A binder for this tetratricopeptide repeat protein from Synechocystis faces a mixed chemical problem. The site stretches across several helices, where aromatic and aliphatic side chains lie among charged and polar ones, so covering a greasy patch can also mean burying a group that needs a partner.

The target sequence: MKDYKGAISDFSSAIVTNSQSAVAYNFRGLAKSYLGEHKSAIVDFSKAIAIESSDFAIYNSIGIAEHCLKQYIGAIGDYDKAIEINSQFAITYNRRGVAKHYLGDYKGAIADYNKALQVNPDYTEAKENKAVTESKIGRQWRFW

The starting design, a 66-residue minibinder with a leading loop and two helices: MSLRRRRRRTPEEREELRRIFRRMRSLARKILRLTPKARSGSPAAREELIEAKEEFFEELEKFERQ

Folding the sequences together gives this model.
């Protein structure tokens, strides 16, 4: 909690110095999301996109914020944008897979975890998430 | 983001969280410094900027796992 407030102060100071810093708005928005200040975070992300519309880091940050709000369809859409800009970043595939898992799209989630592992074969979290999601598929059919 | 359930943290895990958070702030400062150079057309700065952004999300994932 206190660490996020320090980060907000740092990025607010950077914005005072340069009001056209998409990076500062992006990271302040992300810190606000972890504090639960979701409306204020969205304002910061909107400013970041208005300054720089082709930054995978901003779309990742927005997707994370939407995931925290349980808005998984929106999160998937923003992760799609991040992947379109940078298709070689394994973490974005893994995060999109987790959002699909929470929507109950387990096959789509596993496809994304596999793409994350294709980009980075040593990606432990993607392996762990894949195993959890696979167990959900087994449980579904087991009861019927 | 991890699908594992979180558990109560030890003092060692809390100190590791503080270290990860400091690295994230350091990476954010590096991204701020690199952005004007990348906009001015330096190819080396553009690549370093992408790498710093990727490293930031790698650290964020570690932070979320603790």
């Amino acid at each position: 909690m206190k660490d996020y407030k320090g980060a907000i102060s740092d990025f607010s100071s950077a914005i005072v110095t340069n009001s056209q810093s998409a990076v500062a708005y992006n990271f302040r928005g992300l810190a606000k999301s972890y504090l639960g200040e979701h409306k204020s975070a969205i304002v910061d992300f909107s400013k970041a996109i208005a300054i720089e519309s082709s930054d995978f880091a901003i779309y990742n940050s927005i997707g994370i914020a939407e995931h925290c709000l349980k808005q998984y369809i929106g999160a998937i859409g923003d992760y799609d944008k991040a992947i379109e800009i940078n298709s070689q970043f394994a973490i974005t595939y893994n995060r999109r897979g987790v959002a699909k898992h929470y929507l109950g799209d387990y096959k789509g989630a596993i496809a994304d975890y596999n793409k994350a592992l294709q980009v980075n074969p040593d990606y432990t979290e993607a392996k762990e998430n894949k195993a959890v999601t696979e167990s959900k598929i087994g449980r579904q059919w087991r009861f019927w | 983001m991890s699908l594992r359930r979180r558990r109560r943290r030890t003092p060692e895990e809390r100190e590791e969280l503080r270290r990860i958070f400091r690295r994230m702030r350091s990476l954010a400062r590096k991204i701020l410094r690199l952005t004007p150079k990348a906009r001015s057309g330096s190819p080396a700065a553009r690549e370093e900027l992408i790498e710093a952004k990727e490293e930031f999300f790698e650290e964020l994932e570690k932070f979320e796992r603790q």

Nothing here was measured: the structures were predicted, and every statement about binding was inferred from them.

## Mutant 1: positions 63, 64 and 65

Three mutations came together in the binder's second helix: F to M at position 63, E to K at 64 and R to L at 65. Originally F63 touched target Y4, E64 bonded with target Y34 and R95, and R65 formed a salt bridge with target E128.

The mutant was expected to reduce affinity, so the starting design remained the baseline. M63 still touched Y4 and L65 reached Y34, but K64 had no steady partner. Losing both original salt bridges may have outweighed a new one between binder E61 and target R95.

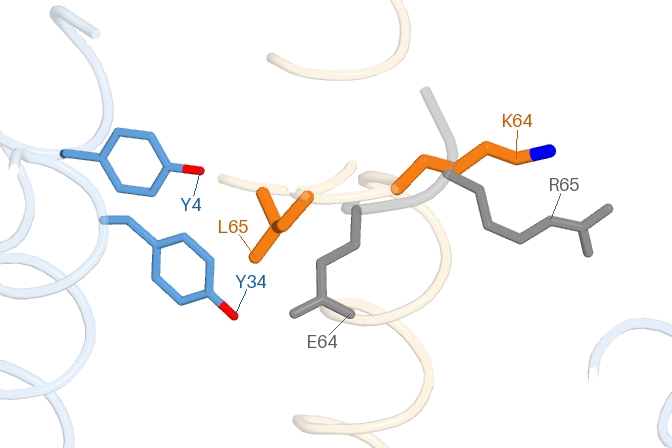
R to L at 65 and E to K at 64 near target Y4 and Y34, with the old binder overlaid on the new pose, old side chains gray, new ones orange and target residues blue. Here and below, any dashes link polar atoms that lie close in one sampled model; the text counts only contacts that most of the models share.

## Mutant 2: position 35

In the binder's first helix, T became E at position 35. The threonine had rested against target V23.

This change was expected to enhance affinity and became the baseline. E35 kept the V23 contact and added hydrogen bonds to target S21 and the backbone of A22 and V23. A longer side chain ending in a carboxylate probably suited this cluster of donors.

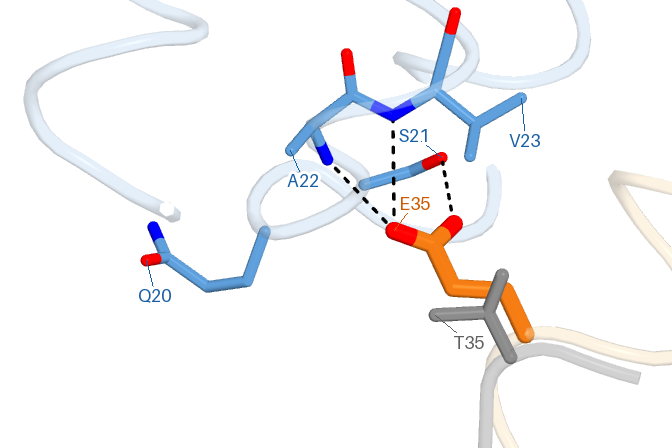
T to E at 35, with target Q20, S21, A22 and V23.

## Mutant 3: position 3

The binder's loop received L to Y at position 3, where leucine had touched target V132.

Predicted affinity was essentially unchanged, and the baseline stayed. Y3 only grazed target N129, suggesting that the leucine contact contributed little in this pose.

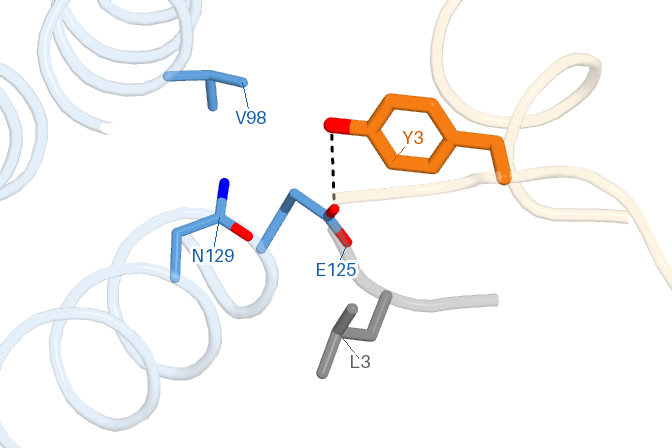
L to Y at 3 near target V98, E125 and N129, with the old binder overlaid on the new pose.

## Mutant 4: position 35

Next came E to Q at position 35, replacing the carboxylate bonded to target S21 and the neighboring backbone.

The amide was expected to reduce affinity and was dropped. Q35 still lay against target V23, but the hydrogen bonds vanished. Since the two side chains are similar in size, the stronger, charged acceptor probably made the difference.

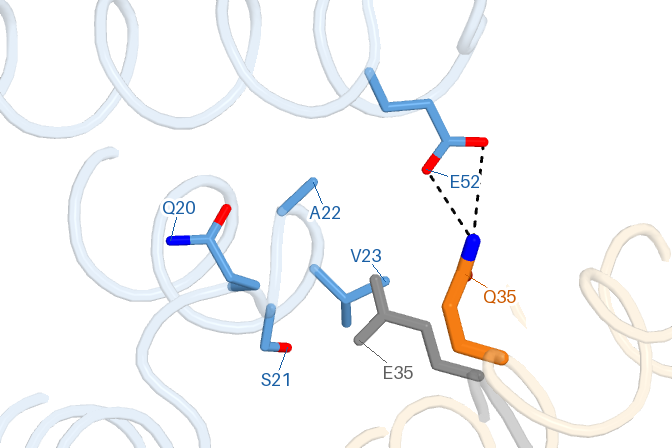
E to Q at 35, with target S21, A22, V23 and E52.

## Mutant 5: position 57

This mutation was F to L at position 57 of the binder's second helix. The ring had nestled among target A57, N60, I64 and F89.

A large reduction in affinity was expected, so phenylalanine stayed. L57 retained most of those neighbors and gained target F56, but lost I64. Leucine may have been too small to fill the space of a flat aromatic ring.

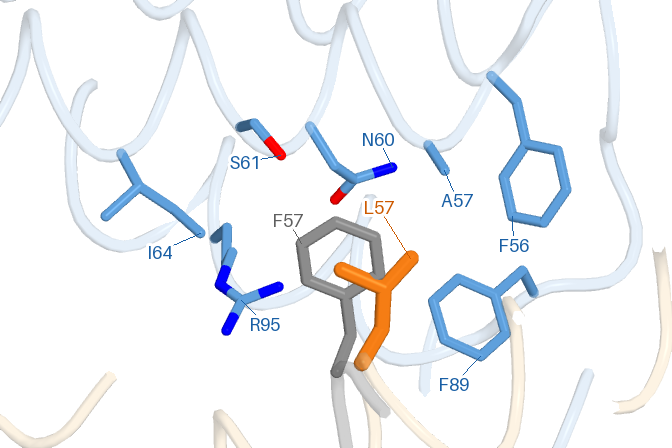
F to L at 57, with target F56, A57, N60, I64 and F89.

## Mutant 6: positions 1, 56 and 58

The binder took M to R at position 1, F to L at 56 and E to Y at 58. M1 had brushed target R95, V98, E125 and N129, F56 had covered target F27 and L30, and E58 had touched target I91.

Together these were expected to reduce affinity sharply, and none was kept. The pose shifted, R1 sat near the like charge of target R95, L56 lost L30, and Y58 found no lasting contact. Repulsion and thinner packing were both plausible causes.

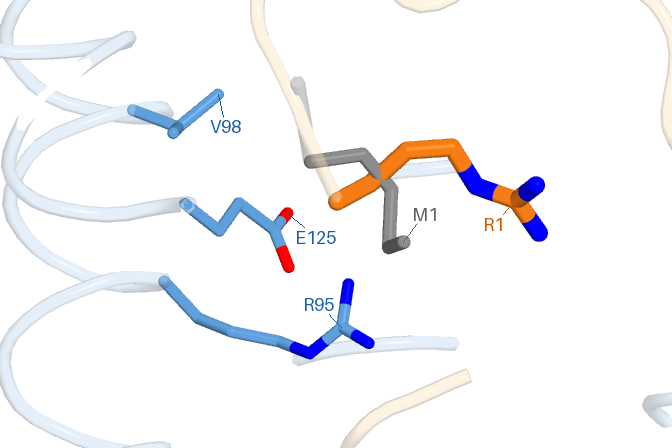
M to R at 1, with target R95, V98 and E125.

## Mutant 7: position 58

A single mutation, E to R at position 58, reversed the charge of the binder residue lying against target I91.

Affinity was expected to stay about the same, leaving the baseline in place. R58 also touched I91, so this contact apparently cared little about charge.

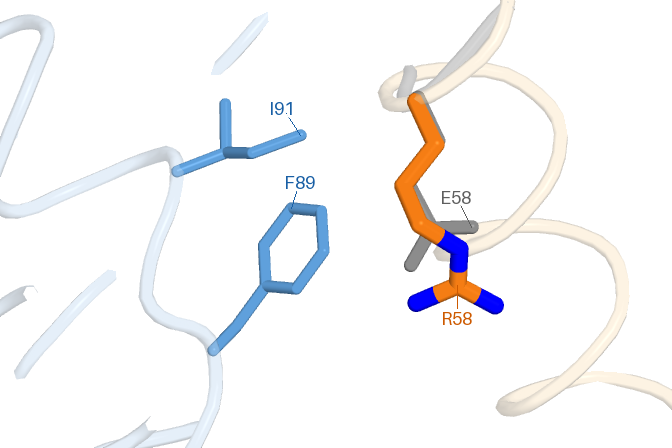
E to R at 58, with target F89 and I91.

## Mutant 8: positions 7, 29 and 60

This mutant combined R to H at position 7, R to Q at 29 and L to Q at 60. Neither arginine had held a steady target contact, while L60 had leaned on target Y34.

The combination was expected to enhance affinity, and all three mutations entered the baseline. In a shifted pose, Q60 hydrogen-bonded to target N26 and S61 while touching L30, Q29 met target F11, and H7 remained free. An amide satisfying polar groups beside a hydrophobic patch offered a plausible explanation, although no mutation was tested alone.

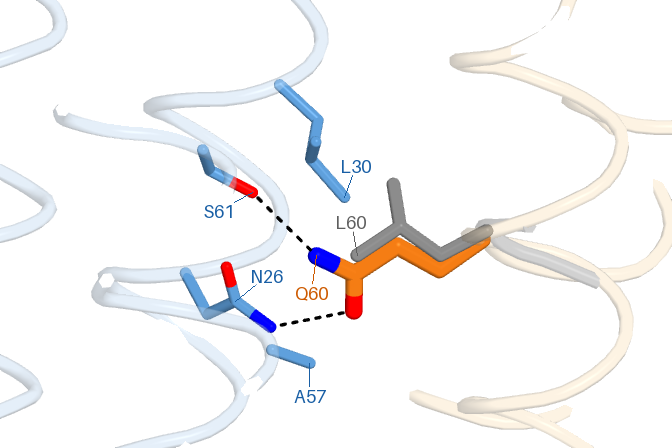
L to Q at 60 near target N26, L30, A57 and S61, with the old binder overlaid on the new pose.

## Mutant 9: positions 4, 25 and 31

The mutations were R to L at position 4, R to Y at 25 and I to M at 31. R4 had paired with target E128, R25 had paired with target D10 while lying across A7, F11 and F27, and I31 had touched target V23.

Affinity was expected to fall steeply, and the baseline held. L4 still touched E128, Y25 hydrogen-bonded to D10 and M31 added F27, but both salt bridges were gone. The pose also moved, costing binder F21 much of its packing. Either loss could have contributed.

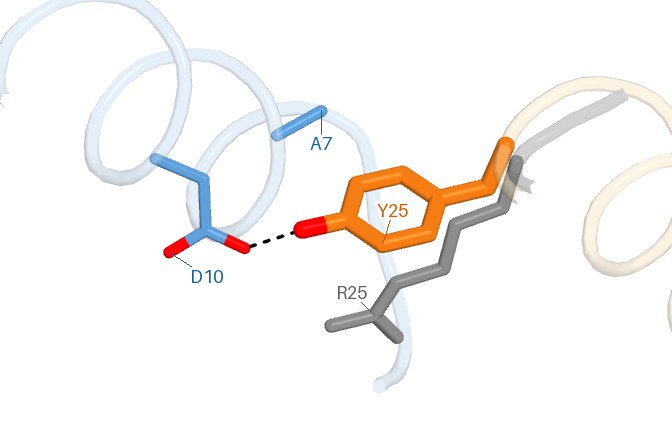
R to Y at 25 near target A7 and D10, with the old binder overlaid on the new pose.

## Mutant 10: position 17

In the binder's first helix, L became R at position 17, a residue that had sat against target Y34.

The expected reduction in affinity was large, so leucine was retained. R17 still touched Y34, while binder F57 slipped off target F56 and F89. The contacts did not clearly explain so big an effect, though the charge may have disturbed hydrophobic packing.

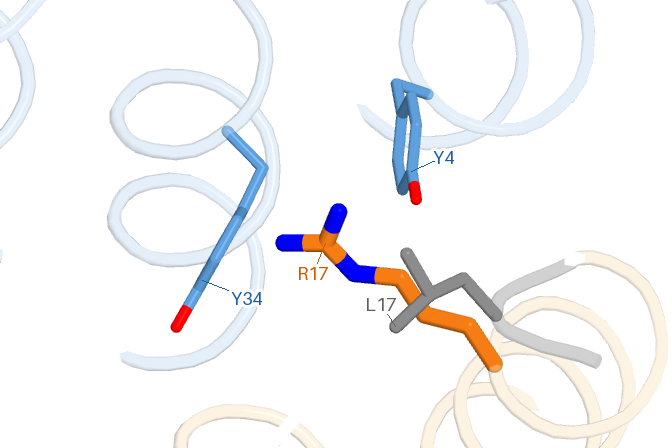
L to R at 17, with target Y4 and Y34.

## Mutant 11: positions 18, 31 and 64

Here the binder had R to I at position 18, I to V at 31 and E to Y at 64. R18 had touched target Y4, and I31 target V23. In this baseline, E64 lay among target L30, S61 and I64, hydrogen-bonding to S61.

This set was expected to reduce affinity and was discarded. V31 and Y64 preserved their predecessors' contacts, but I18 left Y4 and merely brushed target D3. Binder R25 also lost target F11, so weaker packing along the first helix was one possible cause.

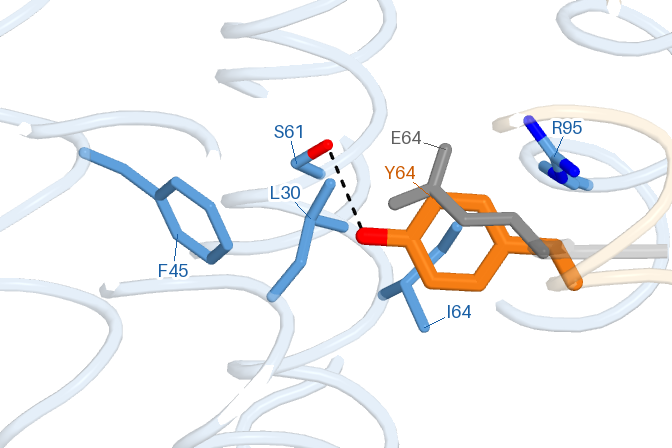
E to Y at 64, with target L30, S61, I64 and R95.

## Mutant 12: positions 9, 25 and 64

R to D at position 9 accompanied R to V at 25 and E to I at 64. R9 had only skimmed target Y34, R25 had bridged to target D10 across a hydrophobic patch, and E64 had bonded to target S61.

The trio was expected to reduce affinity greatly, and the baseline was kept. D9 had no stable partner, V25 retained only target F27, and I64 moved to target N60, with a backbone bond to R95. Lost polar bonds and poorer coverage of target F11 probably added up.

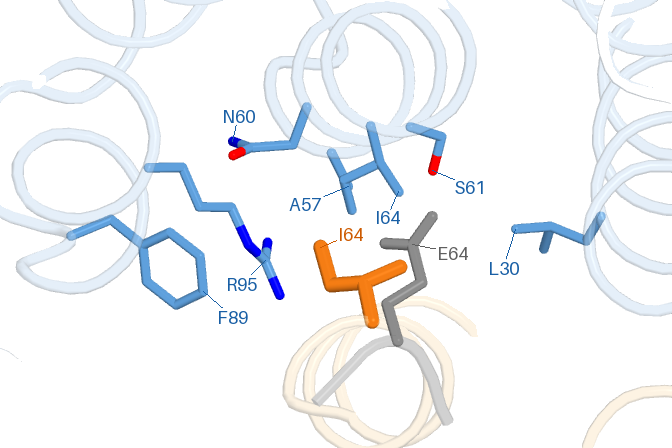
E to I at 64, with target L30, N60, S61 and R95.

## Mutant 13: positions 25, 63 and 64

This mutant carried R to E at position 25, F to Y at 63 and E to L at 64. The old residues had engaged target D10, target Y4 and Y34, and target S61, respectively.

Lower affinity was expected, and the mutations were left behind. E25 still touched target F11 and F27 but faced the like charge of D10. Y63 traded both tyrosines for target L30, and L64 lost the S61 bond while reaching target A57, N60 and F89. Any of these changes might have been responsible.

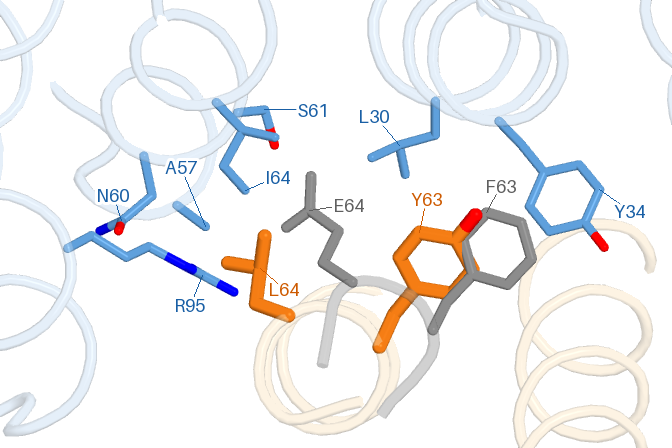
E to L at 64 and F to Y at 63, with target L30, Y34, A57, N60 and S61.

## Mutant 14: positions 18, 56 and 60

The changes were R to T at position 18, F to Y at 56 and Q to F at 60. R18 had contacted target Y4, F56 had spanned target V23, F27 and L30, and Q60 had bonded to target N26 and S61.

These were expected to reduce affinity, so the baseline stood. T18 scarcely reached target D3, Y56 kept only F27, and F60 touched target A57 without replacing the hydrogen bonds. Adding a hydroxyl at a greasy patch and removing an amide from a polar one may both have hurt.

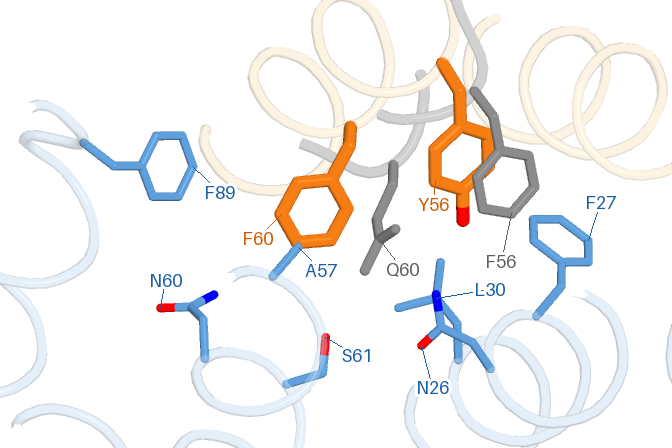
Q to F at 60 and F to Y at 56, with target N26, F27, L30, A57 and S61.

## Mutant 15: position 35

The mutation E to L at position 35 replaced the binder's hydrogen-bonding partner for target S21.

Leucine was expected to reduce affinity substantially and was not adopted. It made only glancing contact with target V23, and binder Q60 lost its bond to target N26. As with threonine and glutamine, the absence of a carboxylate seemed the likeliest problem.

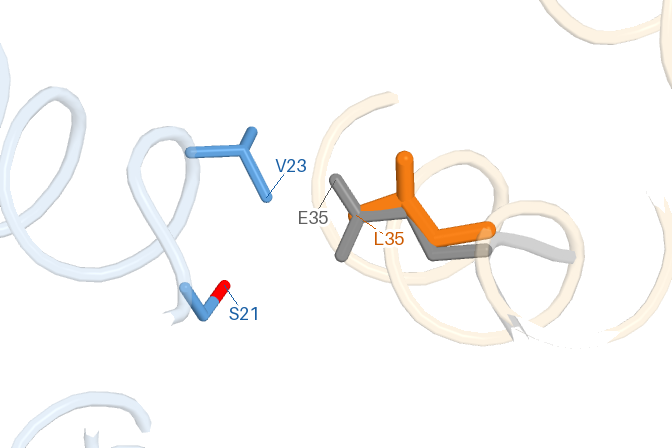
E to L at 35, with target S21 and V23.

## Mutant 16: positions 4, 8 and 32

The binder received R to L at position 4, R to P at 8 and L to A at 32. R4 had paired with target E128, R8 had lacked a steady partner, and L32 had covered target F11 and V23.

The mutant was expected to reduce affinity and was set aside. L4 settled among target V98, H101, Y102, N129 and V132, while P8 and A32 made no lasting contacts. That new packing apparently could not offset the lost salt bridge, the L32 contacts and the loop's backbone bonds to N129.

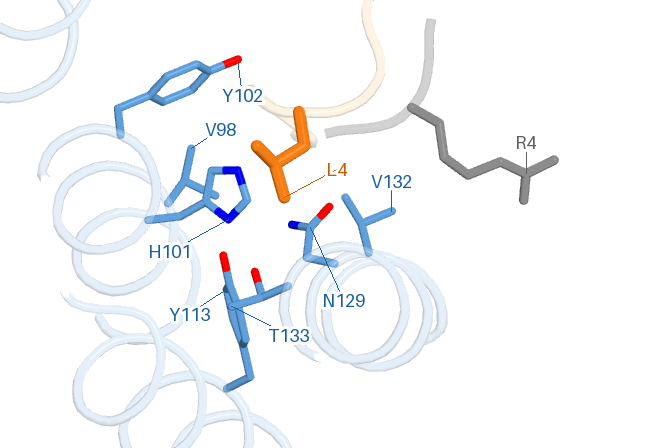
R to L at 4 near target V98, H101, Y102, N129 and V132, with the old binder overlaid on the new pose.

## What the predictions favored

The best design was mutant 8, which carried T to E at position 35, R to H at 7, R to Q at 29 and L to Q at 60. Its interface was confidently predicted, and it was expected to enhance affinity greatly over the start.

Its sequence: MSLRRRHRRTPEEREELRRIFRRMRSLAQKILRLEPKARSGSPAAREELIEAKEEFFEEQEKFERQ

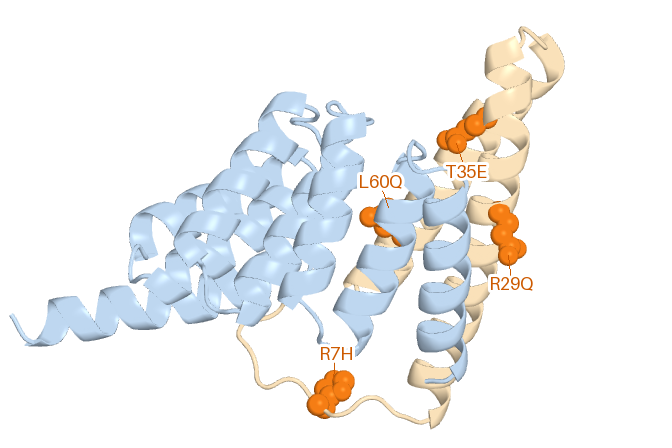
The final complex, with the target pale blue, the binder pale orange and side chains that differ from the start as orange spheres.

Single mutations gave the clearest guidance. The predictions favored a carboxylate at binder position 35 beside target S21, an aromatic ring at 57 near target A57 and F89, and leucine over arginine at 17 against target Y34. Positions 3 and 58 tolerated the substitutions tried, though without predicted gain.

Combined mutations supported a more tentative picture. The favored binder covered the target's F11, V23, F27 and L30 patch with hydrophobic residues such as L32 and F56, and placed polar partners around it: R25 for target D10, Q60 for target N26 and S61, and E64 for target S61. Farther along, binder R4 paired with target E128. The predictions argued against shrinking the hydrophobic anchors, placing like charges beside target D10 or R95, and trading well-paired polar side chains for greasy ones.